Minibinder variants against the arsenic resistance N-acetyltransferase ArsN2

Target sequence, ArsN2 from Burkholderiaceae: MTSSPKSSKTTSNMKIRAARSDDLDAIKALLAENGLPVSDITADLLGDFAVAEDAGGSLVGSVGLELHGPDALVRSLAVARTARSAGLGSRLLAQVEQVARTKSVSDLWLLTMTASEFFGRAGYSVVHRSNAPAALRASHQFAELCAATAVCMQKKL

Starting binder sequence, 85 residues: WEEIRALLAFERLFIFKRERLQHLLRRGEISREDFAEAVQFMKAEVQRAYASPEGVARVVGMTEEDKEEAFEEVLEFIERRRREQ

Computed backbone of the complex, before any changes:
Amino acid sequence: MTSSPKSSKTTSNMKIRAARSDDLDAIKALLAENGLPVSDITADLLGDFAVAEDAGGSLVGSVGLELHGPDALVRSLAVARTARSAGLGSRLLAQVEQVARTKSVSDLWLLTMTASEFFGRAGYSVVHRSNAPAALRASHQFAELCAATAVCMQKKL
Amino acid sequence: WEEIRALLAFERLFIFKRERLQHLLRRGEISREDFAEAVQFMKAEVQRAYASPEGVARVVGMTEEDKEEAFEEVLEFIERRRREQ
């Protein structure tokens, strides 16, 4: 008896890795296609970014952290339209949450104009923006780049 | 809680508009530059509406027809910018 090939696991062929400085242009392109801020993205910021690659080596996802002591900002989470049905957003988020834990972060924060339900399913709670620590409220994302109506969310690690 | 409900209403309106812009972008009916500028225009609209109790009330009370009219303003913005270039 010969077994047939089992169903493909092609959705699991996307791999997540730490961002490198030569990913900069690809990350900015992905963010712009998703309507996310790109003006503060520099090679130095990428130190705590992760990216997802498809089988051909193209970037199809990104996510970043900005560390502020025991608090961190989750930012720049983007998934290409062609990859959205694979649960990639959740995998990217889990990756940076793991990084945050290894860096002794106790609280994650984010701003979103469009994804409050996604983050809610990942354990984030909607909070007033004024509850965020002063260091985060002074950051470019909080002060300048995101609309005043972006939903602020928090997750305790 | 009323503030959070208002913020979520703004989020729903933004999603409504962005989904339509993304559809136009996929069809080639607007350029990547048009999309980026329209997103910036939409952020400015949100800031203006949130600045007053009247603007907040209008967004919170929008029907689906109201959202369609609000999206037409985004299309008018794109058209105006094209003429100016």
């Amino acid at each position: 008896m010969t077994s047939s090939p089992k169903s493909s696991k092609t959705t699991s062929n996307m791999k997540i890795r730490a961002a490198r400085s030569d990913d900069l242009d690809a990350i900015k392109a992905l963010l712009a296609e998703n309507g996310l801020p790109v003006s503060d993205i520099t090679a130095d910021l990428l130190g705590d970014f992760a990216v997802a690659e498809d089988a051909g080596g193209s970037l199809v996802g990104s996510v970043g952290l900005e560390l502020h002591g025991p608090d961190a900002l989750v930012r720049s989470l983007a998934v290409a339209r062609t990859a959205r049905s694979a649960g990639l957003g959740s995998r990217l988020l889990a990756q940076v949450e793991q990084v945050a834990r290894t860096k002794s972060v106790s609280d994650l924060w984010l701003l979103t104009m469009t994804a409050s339900e996604f983050f809610g399913r990942a354990g984030y709670s909607v909070v007033h923006r004024s509850n965020a620590p002063a260091a985060l409220r002074a950051s470019h994302q909080f002060a300048e780049l995101c609309a005043a109506t972006a939903v602020c969310m928090q997750k305790k690690l | 809680w009323e503030e959070i409900r208002a913020l979520l209403a703004f989020e729903r309106l933004f999603i409504f508009k962005r989904e339509r812009l993304q559809h136009l972008l996929r069809r080639g009916e607007i350029s990547r530059e048009d999309f980026a500028e329209a997103v910036q225009f939409m952020k400015a609209e949100v800031q203006r509406a949130y600045a007053s109790p009247e603007g907040v009330a209008r967004v919170v009370g929008m029907t689906e027809e109201d959202k369609e009219e609000a999206f037409e303003e985004v299309l008018e913005f794109i058209e105006r910018r094209r003429r100016e270039q």

The site on the target centres on Met113, Thr114, Ala115 and Ser116, where a loop runs into a helix. It extends to Val126, His128, Thr149 and Val151, and to a patch around Glu33, Asn34, Gly35 and Arg81. The binder meets it with its first two helices. All structures and binding outcomes described here are computed predictions, not measurements. Each step is compared with the parent sequence, meaning the best design up to that point.

Step 1 mutates binder Trp1, which has no steady contact with the target, to Asp. With this mutation, the predicted complex seems far more tightly bound. Asp1 hydrogen bonds to target His128, which probably helps anchor the start of the chain. The variant becomes the parent sequence.

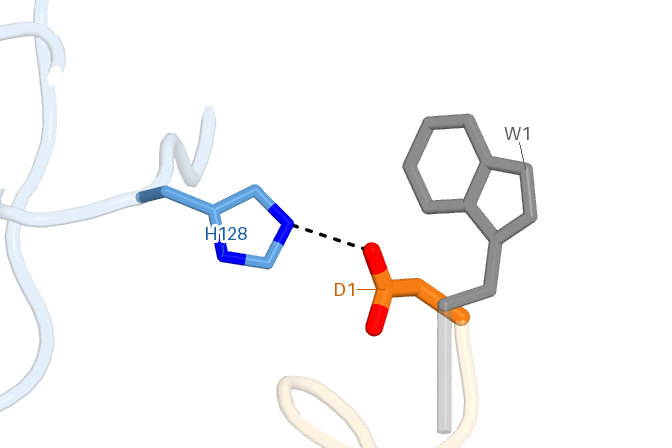
Trp1 to Asp beside target His128, with the old side chain gray, the new one orange and target residues blue. In every panel, a dashed line is a polar contact in that particular model; the text follows the consensus of the predictions, so the two can differ.

Step 2 changes binder Ile4 to Trp. In helix 1, the isoleucine rests against target Val126 and His128. For this variant, predicted binding deteriorates, so Ile4 stays. Trp4 reaches target Val126 and Val151, and helix 2 gains contacts with target Glu33 and Gly35, but binder positions 1, 3 and 4 all lose His128. The bulky ring may push this end of the helix out of place.

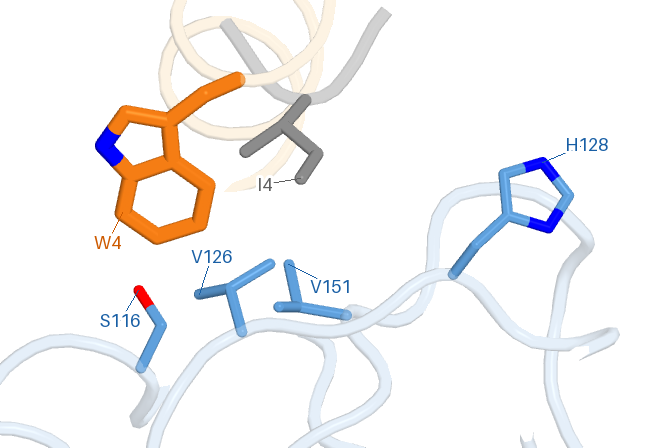
Ile4 to Trp, with target Ser116, Val126, His128 and Val151.

Step 3 changes binder Asp1, a hydrogen bond partner of target His128, to Asn. The model estimates that this diminishes binding, and Asp1 is retained. The neutral amide still bonds to His128, so the contacts do not explain the difference.

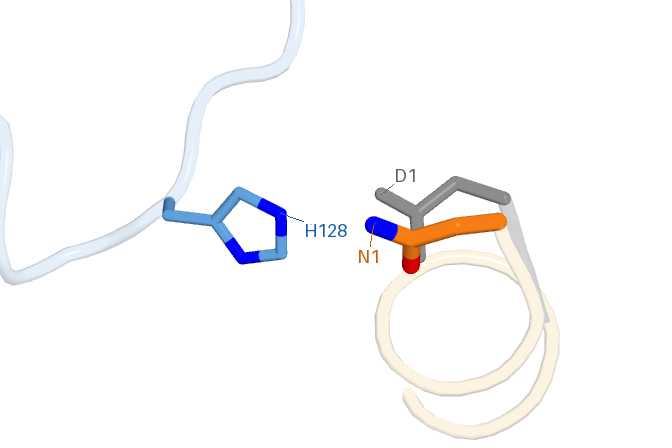
Asp1 to Asn, with target His128.

Step 4 changes binder Ile15, a helix 1 residue lying against target Thr114, to Lys. The computed verdict is an improved binder, and Lys15 joins the parent sequence. The lysine touches the same threonine. One possible reason for the gain is that its carbon chain preserves the packing while its charged tip suits nearby target Glu117, although no salt bridge appears.

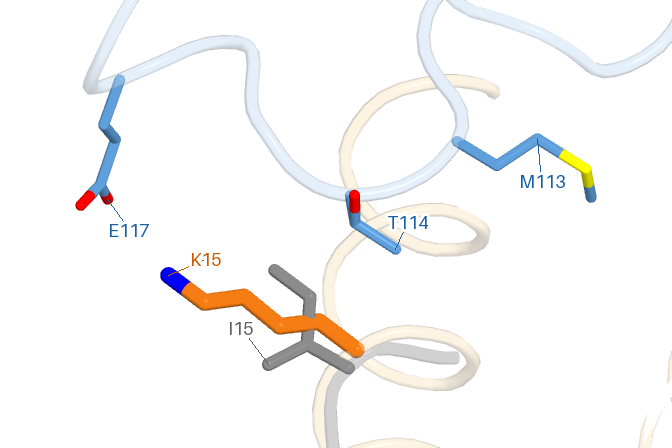
Ile15 to Lys, with target Met113, Thr114 and Glu117.

Step 5 combines Asp1 to Ser, His23 to Glu in helix 1 and Glu33 to Arg in helix 2. Of these binder residues, only Asp1 has a steady partner, target His128. In sum, the prediction is a roughly neutral change, and the parent sequence stands. Ser1 keeps the hydrogen bond, and the other two still make no steady contact. A small hydroxyl side chain may therefore serve at position 1, though it is not tested alone.

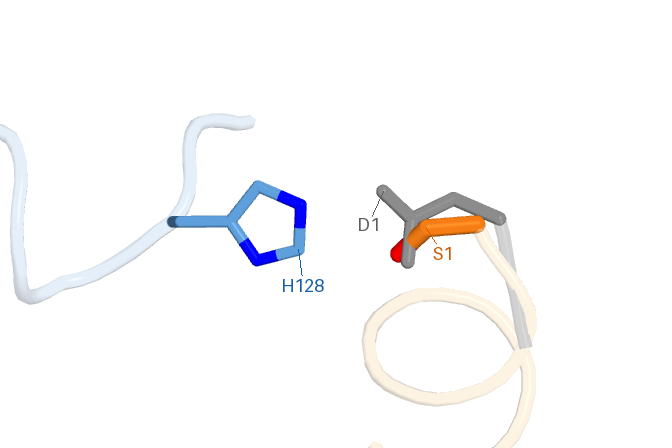
Asp1 to Ser, with target His128.

Step 6 mutates binder Asp1 to Ala, Glu3 to Gln and Arg18 to Glu. Both original acids hydrogen bond to target His128, while Arg18, in helix 1, bonds to the backbone of target Asn34 and leans on Thr114. With these mutations, the modelled complex seems far more loosely bound, and none is kept. The His128 hydrogen bonds disappear, although Gln3 still touches that residue, and Glu18 only grazes the target. Binder Glu11 also loses its bond to the Thr114 backbone. The weakened hold on His128 may contribute, but the effects cannot be separated.

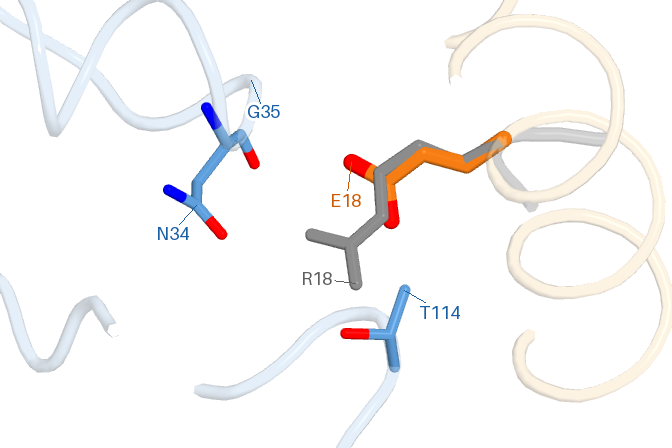
Arg18 to Glu, with target Asn34, Gly35 and Thr114.

Step 7 changes binder Phe14 to Ile. This helix 1 ring lies over target Met113 and Thr114. For this variant, binding is expected to weaken, so Phe14 stays. Ile14 hardly reaches either residue, and the bond from binder Glu11 to the Thr114 backbone is lost. A shorter, branched side chain probably cannot cover the same surface.

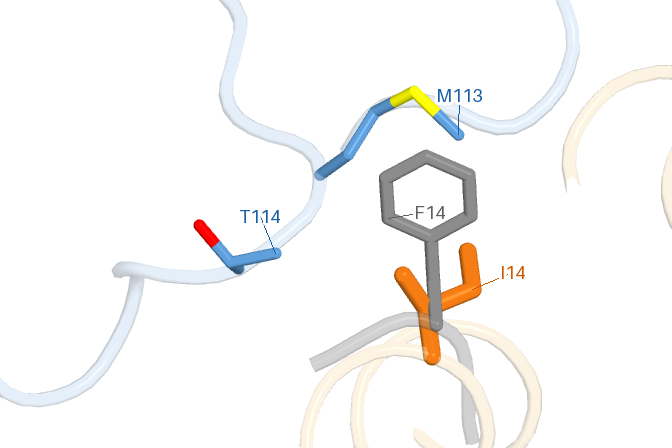
Phe14 to Ile, with target Met113 and Thr114.

Step 8 changes binder Glu11, in helix 1, to Tyr. The glutamate hydrogen bonds to the backbone of target Thr114, Ala115 and Ser116 and to the Ser116 side chain, and also touches Met113 and Val151. The model estimates greatly diminished binding, and Glu11 remains. The variant cannot be placed on the target with confidence. A carboxylate suits the exposed backbone NH groups at the start of a helix, and a large neutral ring likely cannot replace it.

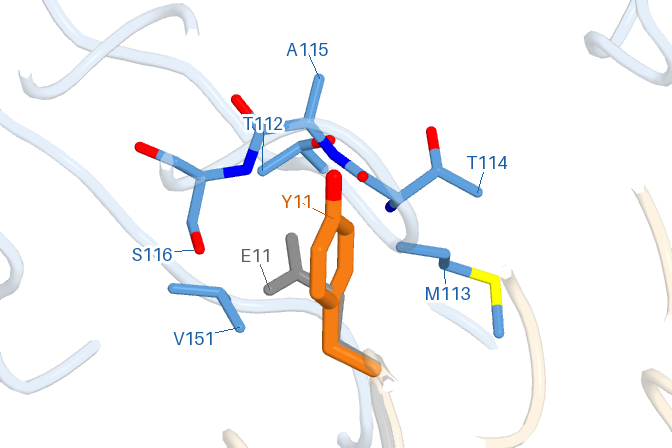
Glu11 to Tyr, laid onto the parent's pose, with target Thr112 through Ser116 and Val151.

Step 9 mutates binder Lys15 to Leu, Arg26 to Gln and Arg32 to His. Lys15 touches target Thr114, Arg26 sits against the like-charged target Arg81, and Arg32, in helix 2, forms a salt bridge with target Glu33. The predicted verdict is an impaired binder, and the set is dropped. Leu15 and Gln26 keep their neighbours, but His32 has no steady partner. Losing the salt bridge or the lysine's charge may outweigh any relief from repulsion.

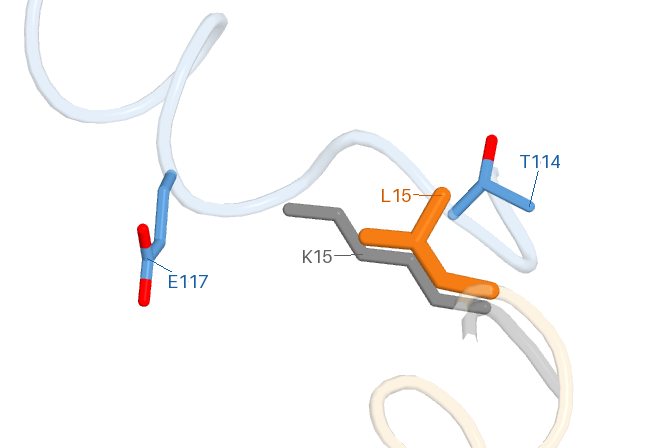
Lys15 to Leu, with target Thr114 and Glu117.

Step 10 changes binder Phe14, the ring on target Met113 and Thr114, to Asp. The prediction amounts to a large setback, and the parent sequence is unchanged. Asp14 retains only Met113. Binder Glu11 loses its Thr114 backbone bond, while binder Arg18 leaves Thr114 and shifts its bond from target Asn34 to Gly35. A small charged group is probably a poor cover for methionine.

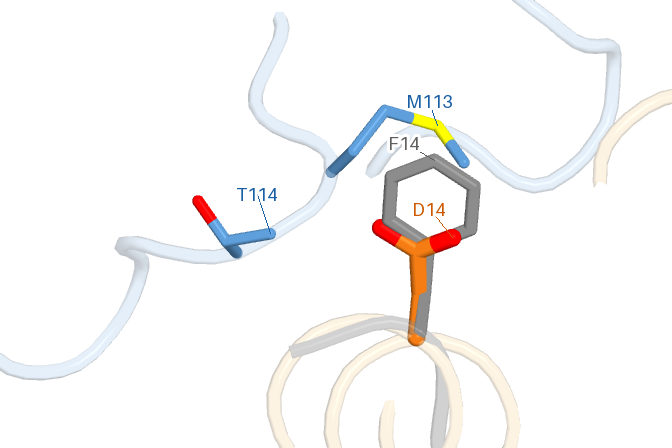
Phe14 to Asp, with target Met113 and Thr114.

Step 11 combines Leu7 to Phe, Phe14 to Gln and Arg26 to Lys in the binder's first helix. Leu7 contacts target Thr149, Phe14 covers Met113 and Thr114, and Arg26 meets Arg81. With these mutations, the predicted complex seems much more loosely bound, and they are discarded. No reliable pose emerges. Losing the ring at position 14 is a plausible cause, as is crowding at position 7.

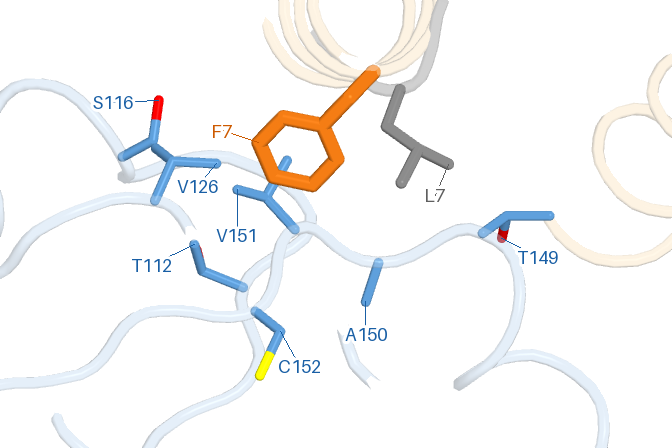
Leu7 to Phe, laid onto the parent's pose, with target residues including Val126, Thr149 and Val151.

Step 12 mutates binder Glu11 to Lys, Phe14 to Ala and Arg18 to Ala. All three original side chains converge on target Thr114. For this variant, predicted binding deteriorates sharply, and nothing carries forward. The binder's position is again uncertain. Lysine presumably suits the backbone NH groups poorly, and alanine offers little packing, but no mutation is isolated.

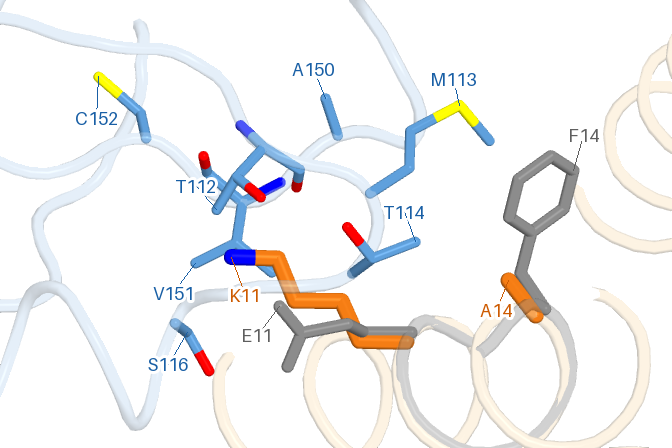
Glu11 to Lys and Phe14 to Ala, laid onto the parent's pose, with target residues including Met113, Thr114 and Ser116.

Step 13 changes binder Gln22 to Tyr. From helix 1, the glutamine hydrogen bonds to the backbone of target Glu33. The model estimates much weaker binding, so Gln22 stays. Tyr22 instead touches target His68 and bonds to the backbone of Ala135, Ala138 and Ser139. The binder loses its Arg32 salt bridge, its Phe35 contact with target Gly35 and its Glu11 bond to target Thr114. The new contacts seem to come at the price of a shifted fit.

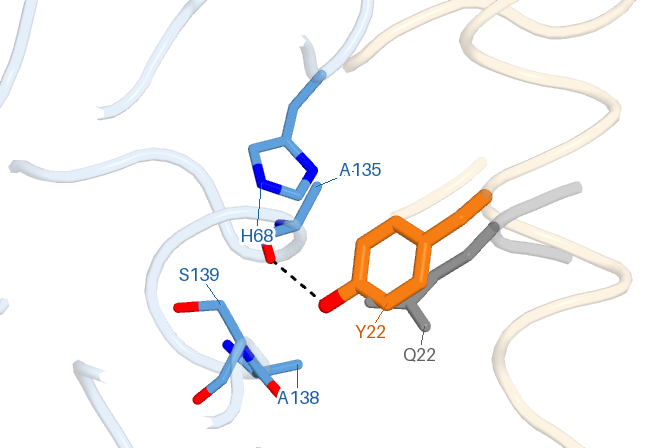
Gln22 to Tyr, with the old binder laid onto the new pose beside target His68, Ala135, Ala138 and Ser139.

Step 14 mutates binder Arg18 to Ile, His23 to Glu and Val46 to Ala. Arg18 contacts target Asn34 and Thr114, His23 has no steady partner, and Val46, in helix 2, rests on target Thr149. The computed verdict is an improved binder, and all three enter the parent sequence. Ile18 and Glu23 make no steady target contact, and Ala46 only brushes Thr149. The contacts leave the gain unexplained, and no single mutation can take the credit.

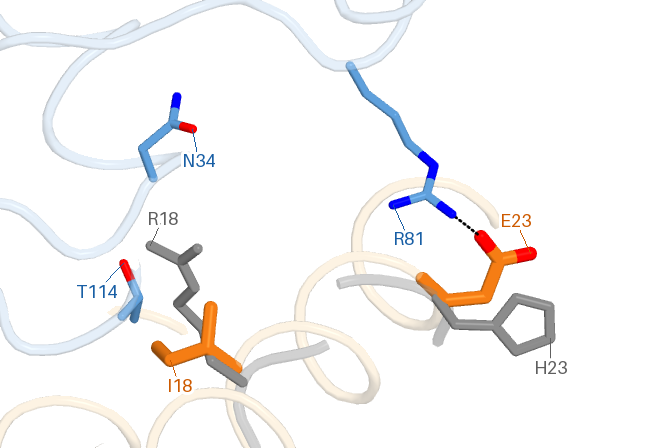
Arg18 to Ile and His23 to Glu, with target Asn34, Arg81 and Thr114.

Step 15 mutates binder Phe14 to His, Phe35 to Ser and Ala46 to Val. Phe14 covers target Met113 and Thr114, Phe35 in helix 2 lies on target Glu33 and Gly35, and Ala46 grazes Thr149. Overall, the prediction is a large setback, and the parent sequence stands. Val46 regains Thr149, but His14 keeps only Met113, Ser35 loses contact, and binder Val39 leaves Gly35. Reduced aromatic packing is a likely contributor.

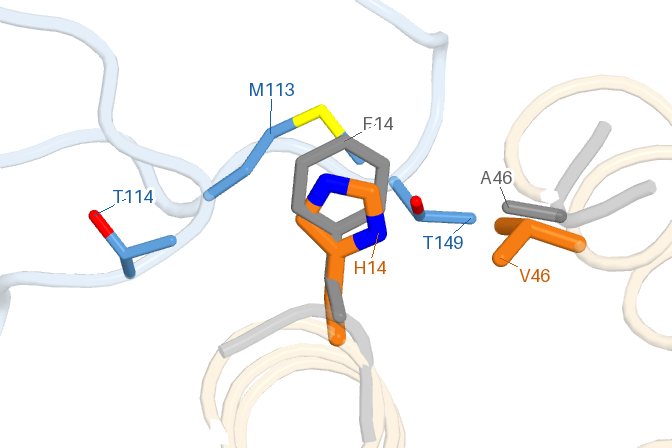
Phe14 to His and Ala46 to Val, with target Met113, Thr114 and Thr149.

The best design comes from step 14 and is predicted to bind far better than the start. It carries Trp1 to Asp, Ile15 to Lys, Arg18 to Ile, His23 to Glu and Val46 to Ala.

Final binder sequence: DEEIRALLAFERLFKFKIERLQELLRRGEISREDFAEAVQFMKAEAQRAYASPEGVARVVGMTEEDKEEAFEEVLEFIERRRREQ

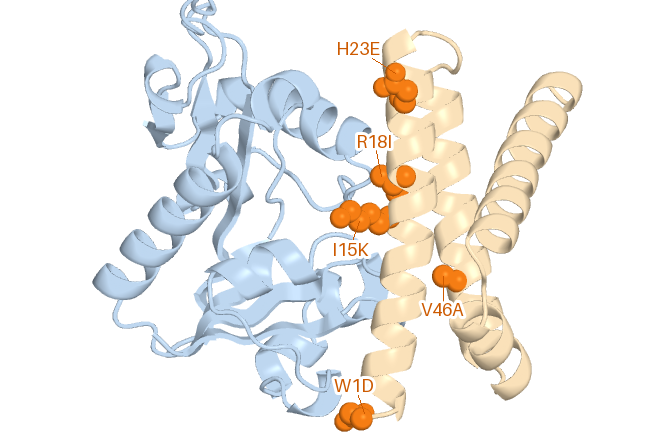
The whole final complex, with the target pale blue, the binder pale orange and side chains that differ from the start as orange spheres.

Against this target, the predictions favor a carboxylate at binder position 11, facing target Ala115 and Ser116, and phenylalanine at 14, covering target Met113 and Thr114. Near target His128 they favor the binder's Asp1, Glu3 and Ile4, and beside Thr114 they prefer Lys15 to isoleucine. The best design also keeps Leu7, Phe10 and Tyr50 around target Thr149, and holds target Glu33 through the Gln22 amide, the Arg32 charge and the Phe35 ring. Arg18 and Val46 appear dispensable. The predictions argue against replacing Glu11 or Phe14, and against large aromatic side chains at binder positions 1, 4 and 22.